An arginine on one of the target's loops meets three binder side chains at once: two tyrosines and an aspartate. The target is a peptidylprolyl isomerase from Bosea, possibly one domain of it, and the binder is a 78-residue miniprotein. All structures, gains, losses and ties described here are computational estimates, not measurements.

Target sequence: MGDGLNLPRVRVETALGGFTVQVHVDKAPISAEAFLAYVRAGYLDGSSVFRILNDRNQPNDEHKVRTVQWGWYERKDNTLPIGRPPHEPTSVTGLRHLRGTMSMARRGTGTPGSEYFIILRDEPELDFGGRRNPDGQGFAAFAEVVEGFDTLERLHERGEDEQFVRDPVPVLSVKEL

Starting binder: FDFDNFGSYSDLSPEDLIEFFEKYEDFLKGKSTNAKDSESGKKVSMEFDELLDELVKNPDSEIVYDRVVKFLDNVLYI

Predicted structure:
């Protein structure tokens, strides 16, 4: 079994600094390969950090999350080049939502595309069976931050009283290392 | 309607949105949590009731529809 030594790493450079994620092609192959296909095509270059969830901009008092959300918000000018990956729950992958986990952004379970979120604290209610969403399906974790947590905290500090930030932070490049 | 497999809440008809509100009322109002009596929880519960009432009364209103979709994104979308 792989122990992380051979897992792909992806460097994300933003206008506020960079971070590196390790991508779980071993445990979450559906989600990981969908993400890597976009990375390898250069598709995520020029995207943005566009939405930040913090304690003051979420309407429910429970199951609040601390997230930095990035990628392409609702690409309206095309179909997604590789479609929408099927939902890959944590009950199947064995991954969990821990500080630094990156997961597929979604509305319903069939809606993932080229949007991702990173959590800045442990969020067990995002796992399968969790209560952050009423369907109980959780979110598809597939990667984790291994470098650049300070960048993520700086990005999160740009959060506003609204969830969408007025001036999205450019994502300058997204490259597999 | 498959509430687990759609692209955007804006893909839902007014009738589907009413059904969604009714199915998930306790969750959307915060009643499944111990914190429902906070200022934020009371505001969300009042907004839920107002939006459902407006949607039922004015199902063809784009303004009401857009407010409902924004509410659902604010509560559910990550």
């Amino acid at each position: 079994m792989g122990d992380g030594l051979n897992l792909p790493r992806v460097r994300v450079e933003t206008a506020l600094g960079g971070f590196t994620v390790q991508v779980h092609v071993d445990k979450a192959p559906i989600s990981a390969e969908a993400f890597l296909a976009y990375v390898r095509a250069g598709y995520l270059d020029g995207s943005s950090v566009f939405r930040i969830l913090n304690d003051r901009n979420q309407p429910n008092d429970e199951h609040k999350v601390r997230t930095v959300q990035w990628g392409w918000y609702e690409r309206k000018d095309n179909t997604l080049p590789i479609g929408r990956p099927p939902h890959e729950p944590t009950s199947v992958t064995g991954l969990r939502h821990l500080r630094g986990t990156m997961s597929m952004a979604r509305r319903g379970t069939g809606t993932p595309g080229s949007e991702y979120f990173i959590i800045l604290r442990d969020e067990p209610e995002l796992d399968f069976g969790g209560r952050r969403n009423p369907d109980g399906q959780g979110f598809a974790a597939f990667a984790e931050v291994v470098e650049g947590f300070d960048t993520l905290e700086r990005l999160h500090e740009r959060g506003e009283d609204e969830q969408f930030v007025r001036d999205p932070v450019p994502v300058l490049s997204v490259k597999e290392l | 309607f498959d509430f687990d497999n759609f692209g955007s809440y804006s893909d839902l008809s007014p009738e589907d949105l009413i059904e969604f509100f009714e199915k998930y009322e306790d969750f959307l109002k915060g009643k499944s949590t111990n914190a429902k009596d906070s200022e934020s929880g009371k505001k969300v519960s009042m907004e839920f009731d107002e939006l459902l009432d407006e949607l039922v009364k004015n199902p063809d209103s784009e303004i009401v529809y857009d407010r409902v979709v924004k509410f659902l994104d604010n509560v559910l979308y990550i």

That arginine is Arg107, and its binder partners are Tyr9, Asp73 and Tyr77. Tyr77 also hydrogen-bonds to the target's Gln69 and Glu115, while the binder's terminal Ile78 rests against the target's Leu53, Phe117, Arg132 and Phe139. Nearby, the binder's Tyr24, Phe27 and Leu76 gather around the target's Pro134. Each variant is built on and compared with the working design, the best one so far, and every swap names a binder position.

What does F20I, in the binder's first helix, do? The modelled interaction gets stronger, and the swap is kept. Neither side chain has a lasting contact with the target. Elsewhere, the binder's Phe6 settles against the target's Arg107 and Thr111, so the smaller side chain may act indirectly, by adjusting the binder's own packing.

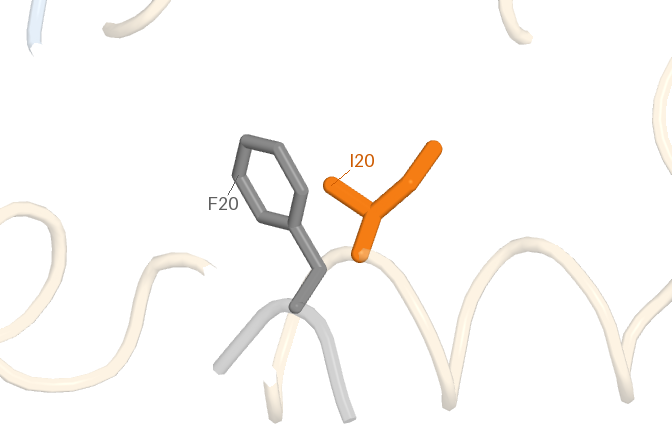
F20I, with the old side chain gray and the new one orange; target residues, blue in these close-ups, are too distant to appear here. Dashes in these pictures mark polar contacts in a single prediction; the text follows the consensus of the predictions, so the two can differ.

How does F27M in the first helix fare with L76M in the third? Computed binding drops sharply. Both methionines reach the target's Pro134, but position 27 trades the target's Arg132 and Asn133 for Asp135, and the binder's Tyr24 leaves the proline. Flexible methionines may hold this loop less well, though the blame cannot be divided between them.

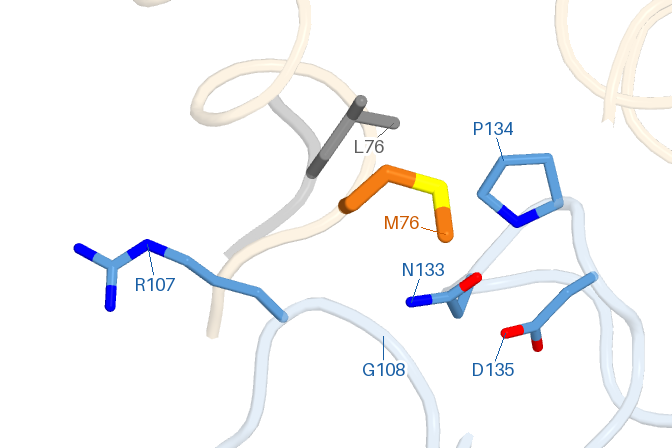
L76M with the target's Arg107, Gly108, Asn133, Pro134 and Asp135.

What about F27Q together with S32P, in the first strand? The pair is predicted to be tolerated, and the working design stays as it is. Gln27 keeps the target's Pro134 while giving up Arg132 and Asn133, and position 32 loses only a glancing touch with the target's Glu62. An aromatic ring at 27 appears dispensable here.

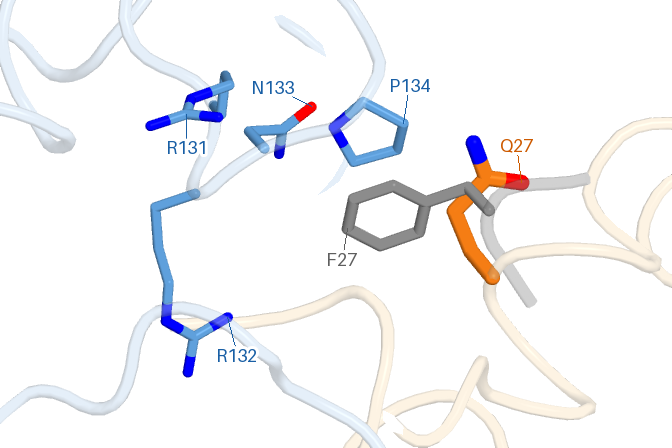
F27Q beside target residues Arg131 to Pro134.

Suppose the variant carries S10H, in a loop, and Y24L, in the first helix? The result is a large predicted loss. His10 lies against the target's Glu74, which serine only grazed, but Leu24 lacks tyrosine's contact with the target's Pro134. Aromatic rings stack well on proline, so that loss is a plausible cause, although neither swap is tested alone.

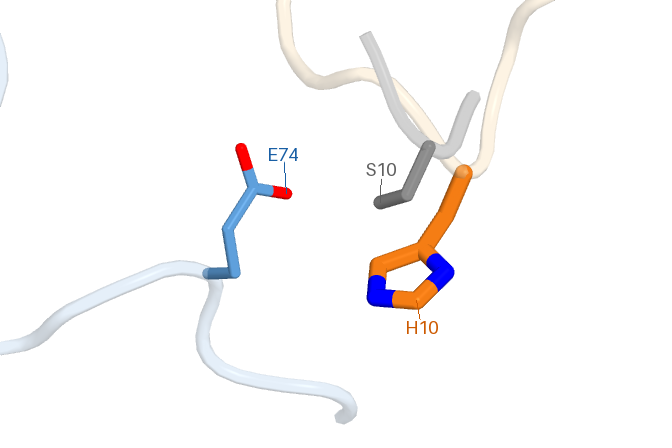
S10H near the target's Glu74, with the old binder laid onto the new pose.

What happens with F6P, in the binder's opening loop? The modelled interaction gets weaker. Phenylalanine lies against the target's Arg107 and Thr111, whereas proline only brushes them, and the binder's Asp4 loses hydrogen bonds to the target's Thr109 and Gly110. In this setting, proline seems to seat the loop less snugly.

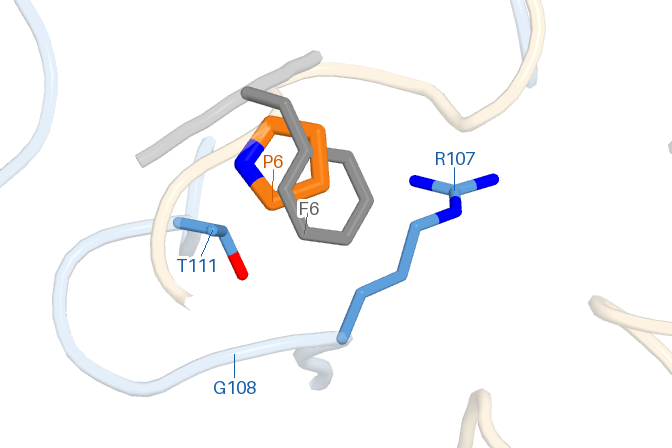
F6P with the target's Arg107, Gly108 and Thr111.

How do S10N and F27D do together? They are strongly disfavored by the calculation. Asn10 reaches the target's Lys76, but Asp27 keeps none of phenylalanine's contacts, and the binder's Tyr24 also comes off the target's Pro134. A short, charged side chain probably suits that nonpolar ring poorly, though Asn10 may contribute to the loss.

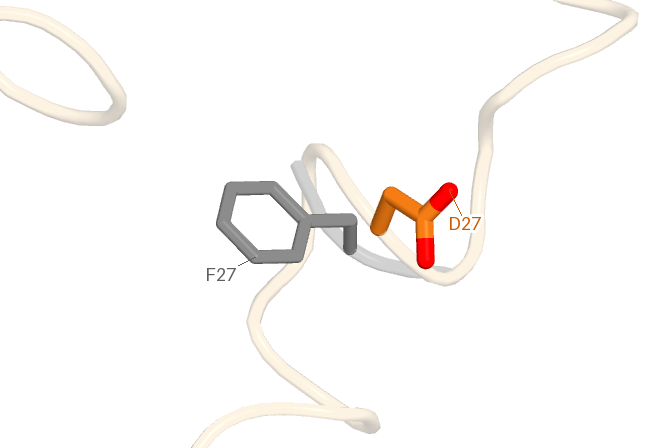
F27D, with the old binder laid onto the new pose and no target residue near enough to draw.

What follows from D73F in the third helix and Y77L just beyond it? Computed binding goes down. Phe73 packs against the target's Tyr73 and Phe164 but cannot form aspartate's salt bridge to Arg107. Leu77 loses tyrosine's hydrogen bonds to the target's Gln69 and Glu115, along with much of its packing. Both swaps remove polar partners, so either could be responsible.

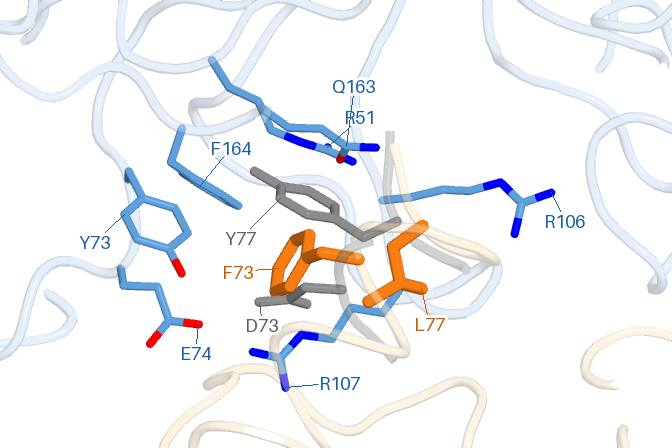
Y77L and D73F among target residues including Arg51, Tyr73, Arg107 and Phe164.

And if F27Q is paired with A35V, in the first strand? This is a predicted gain, and both swaps enter the working design. Gln27 again keeps only the target's Pro134, while Val35 just grazes the target's Glu162. The binder's Lys31 gains a salt bridge to the target's Asp61, and its Ser32 a backbone hydrogen bond to Asn60. Valine favors strands and may steady this region, but its effect is not isolated.

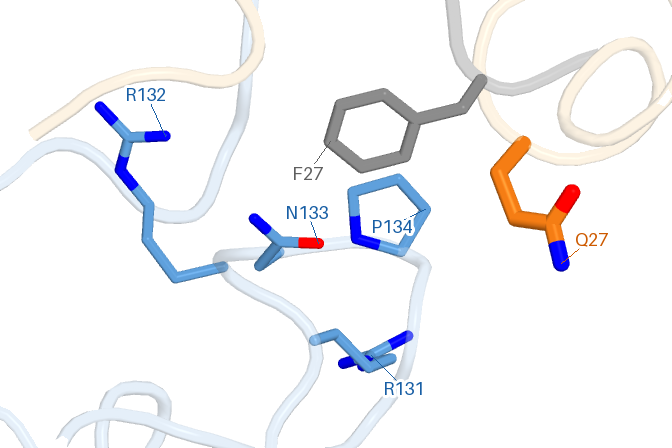
F27Q with the target's Arg131, Arg132, Asn133 and Pro134.

What does D73W do by itself? It is predicted to be very damaging. Tryptophan packs against the target's Tyr73, Glu74 and Arg107 and removes a like-charge pairing with Glu74, yet it forfeits the salt bridge to Arg107. The binder's Tyr77 also loses touch with the target's Tyr73. As the variant with Phe73 also suggests, a small acid seems to fit here better than a bulky ring.

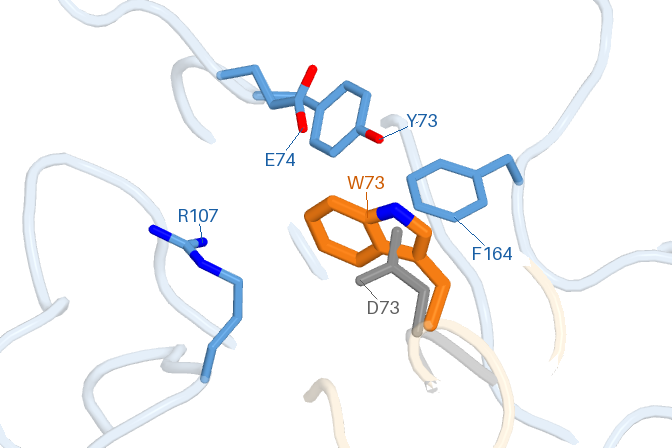
D73W with the target's Tyr73, Glu74, Arg107 and Phe164.

How does S32Y fare in the first strand? Computed binding is essentially unchanged, so the swap is not adopted. Tyr32 adds packing on the target's Pro59 and still hydrogen-bonds to Asn60, while the binder's Lys31 loses its salt bridge to the target's Asp61. These exchanges may simply cancel.

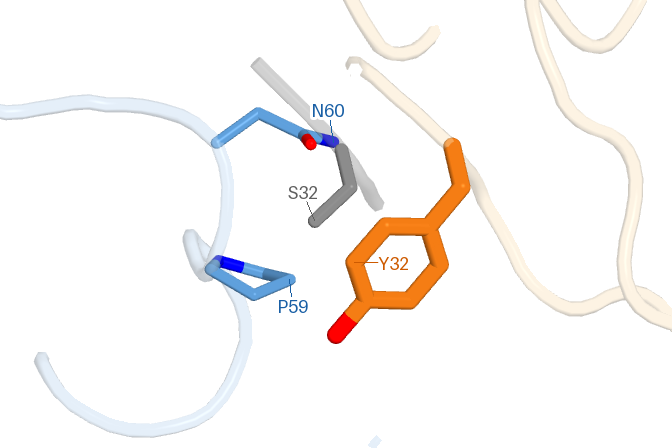
S32Y beside the target's Pro59 and Asn60.

What comes of Y9L, in the opening loop? The modelled interaction gets much weaker. Leucine still packs against the target's Arg107, as tyrosine does, although the binder's Phe6 leaves the target's Thr111. A flat aromatic face can attract arginine's positive charge in a way leucine cannot, which may explain why touching is not enough.

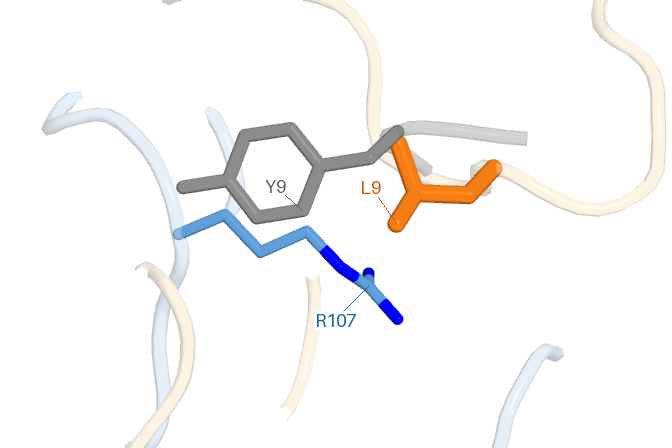
Y9L next to the target's Arg107.

What if Q27F is combined with K42E, in the second strand? The calculation is indifferent, and neither swap is kept. Phe27 adds the target's Arg132 to its contact with Pro134, while position 42 stays off the interface with either charge. Once more, glutamine and phenylalanine look broadly interchangeable at 27.

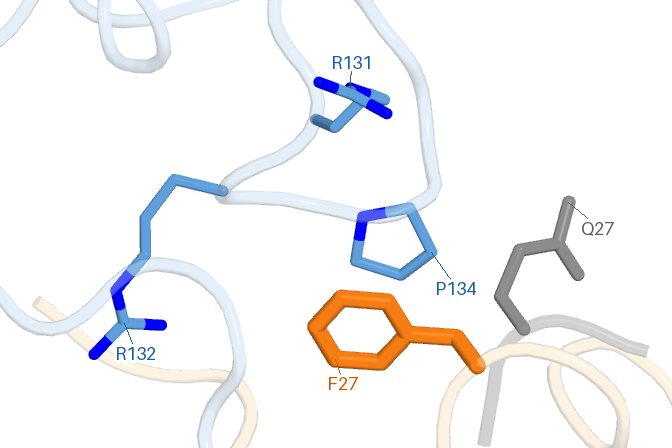
Q27F with the target's Arg131, Arg132 and Pro134.

How does Y9F compare with the working design? It brings a predicted loss, though a milder one than leucine. The ring still lies against the target's Arg107, but the binder's Asn74 loses its hold on the target's Gln163. Both tyrosine's ring and its hydroxyl appear to matter, although the contacts do not reveal the hydroxyl's role.

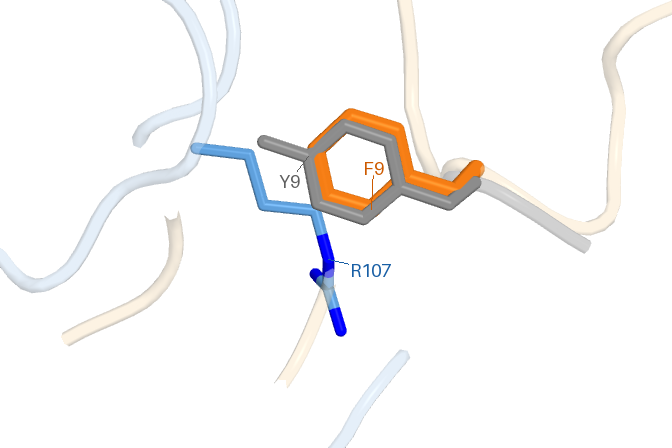
Y9F next to the target's Arg107.

What about Q27F with T33I, in the first strand? The pair is favored by the calculation and carried forward. Position 27 meets the target's Pro134 before and after, and position 33 has no persistent target contact either way. The binder's Lys31 shifts from the target's Asp61 to Asn60. Isoleucine may firm up the strand, but the contacts offer no clear explanation, and neither swap earns sole credit.

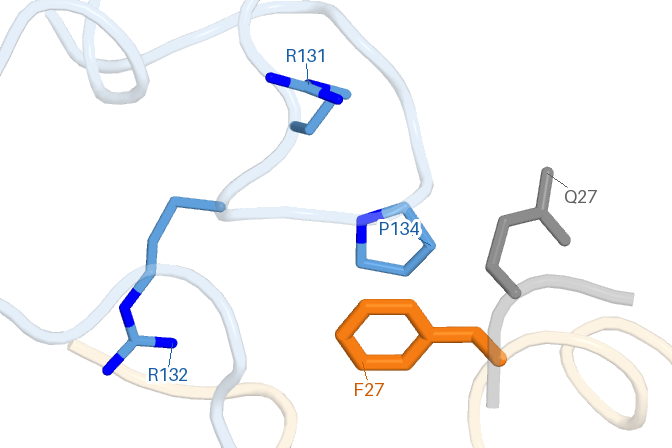
Q27F near the target's Arg131, Arg132 and Pro134.

What happens when F6P comes with E54L, in the second helix? Computed binding holds about level, and the working design is retained. Position 54 stays clear of the target. This time Pro6 packs against the target's Gly108 and Thr111, and the binder's Asp4 gains a backbone hydrogen bond to the target's Thr109. Proline's cost apparently depends on how the loop settles, or is offset by Leu54.

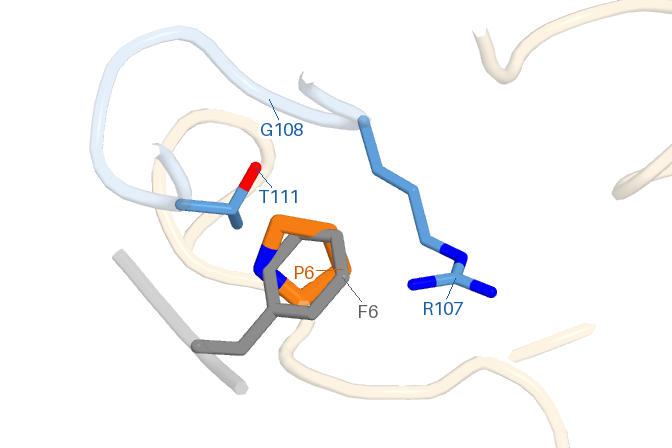
F6P beside the target's Arg107, Gly108 and Thr111.

How does D4Q, in the opening loop, fare alongside Y77L? The variant is predicted to be damaging. Gln4 engages the target's Thr109 more fully and ends a like-charge pairing with Asp135. Leu77, however, again lacks the hydrogen bonds to the target's Gln69 and Glu115 and the packing on Tyr73 and Phe164. Both variants with Leu77 lose ground, which casts suspicion on it without isolating it.

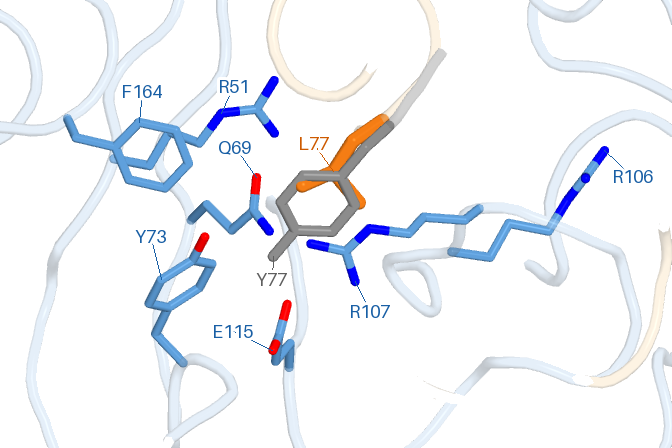
Y77L among target residues including Arg51, Gln69, Tyr73, Arg107 and Glu115.

What do N34K in the first strand and S38P in the following loop do? They are predicted to be tolerated, with no benefit, and are not kept. Neither position makes a sustained target contact before or after, which fits the neutral result.

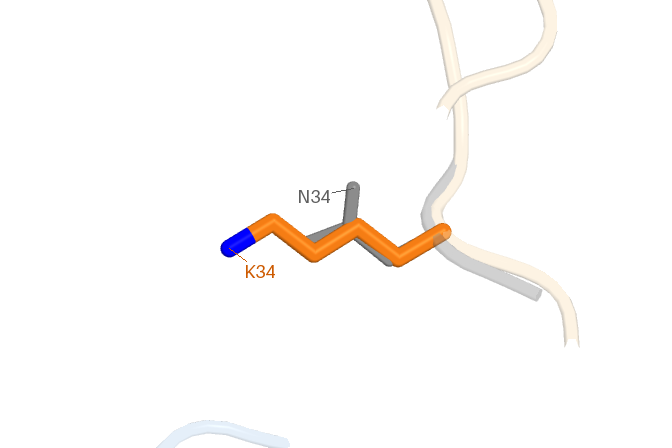
N34K, with no target residue close enough to be drawn.

The best design overall carries F20I, T33I and A35V, with position 27 back at phenylalanine. Its predicted binding is far stronger than the starting binder's, and its interface is modelled with confidence.

Final binder: FDFDNFGSYSDLSPEDLIEIFEKYEDFLKGKSINVKDSESGKKVSMEFDELLDELVKNPDSEIVYDRVVKFLDNVLYI

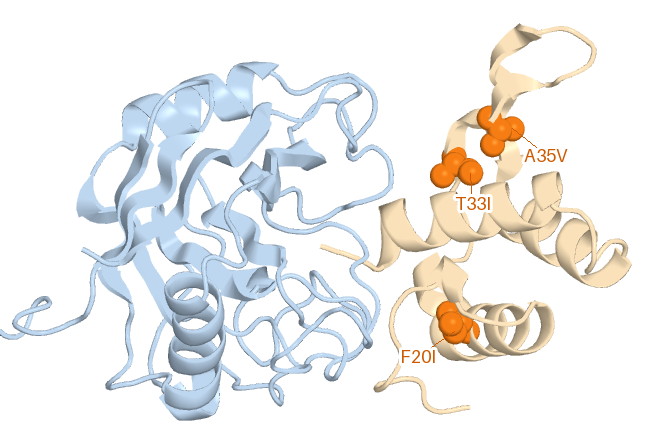
The final complex, with the target pale blue, the binder pale orange and the side chains that differ from the start as orange spheres.

What, then, does this target want? Around its Arg107, the predictions favor tyrosine at binder position 9 and a small acid at 73, with phenylalanine the safer choice at 6. They also lean toward tyrosine at 77, which packs widely and reaches the target's Gln69 and Glu115 with hydrogen bonds. The binder's Ile78 supplies a nonpolar contact with the target's Phe117 and Phe139, though no alternative is tested. Around the target's Pro134, the favored designs keep Tyr24, Leu76 and either phenylalanine or glutamine at 27.

The predictions argue against replacing Tyr9 or putting a large ring at 73. On evidence from paired swaps only, they also discourage leucine at 24 or 77, aspartate at 27, and methionines at 27 and 76 together. The favored designs leave the central contacts in place and carry branched, nonpolar side chains at 20, 33 and 35, positions that touch the target little or not at all.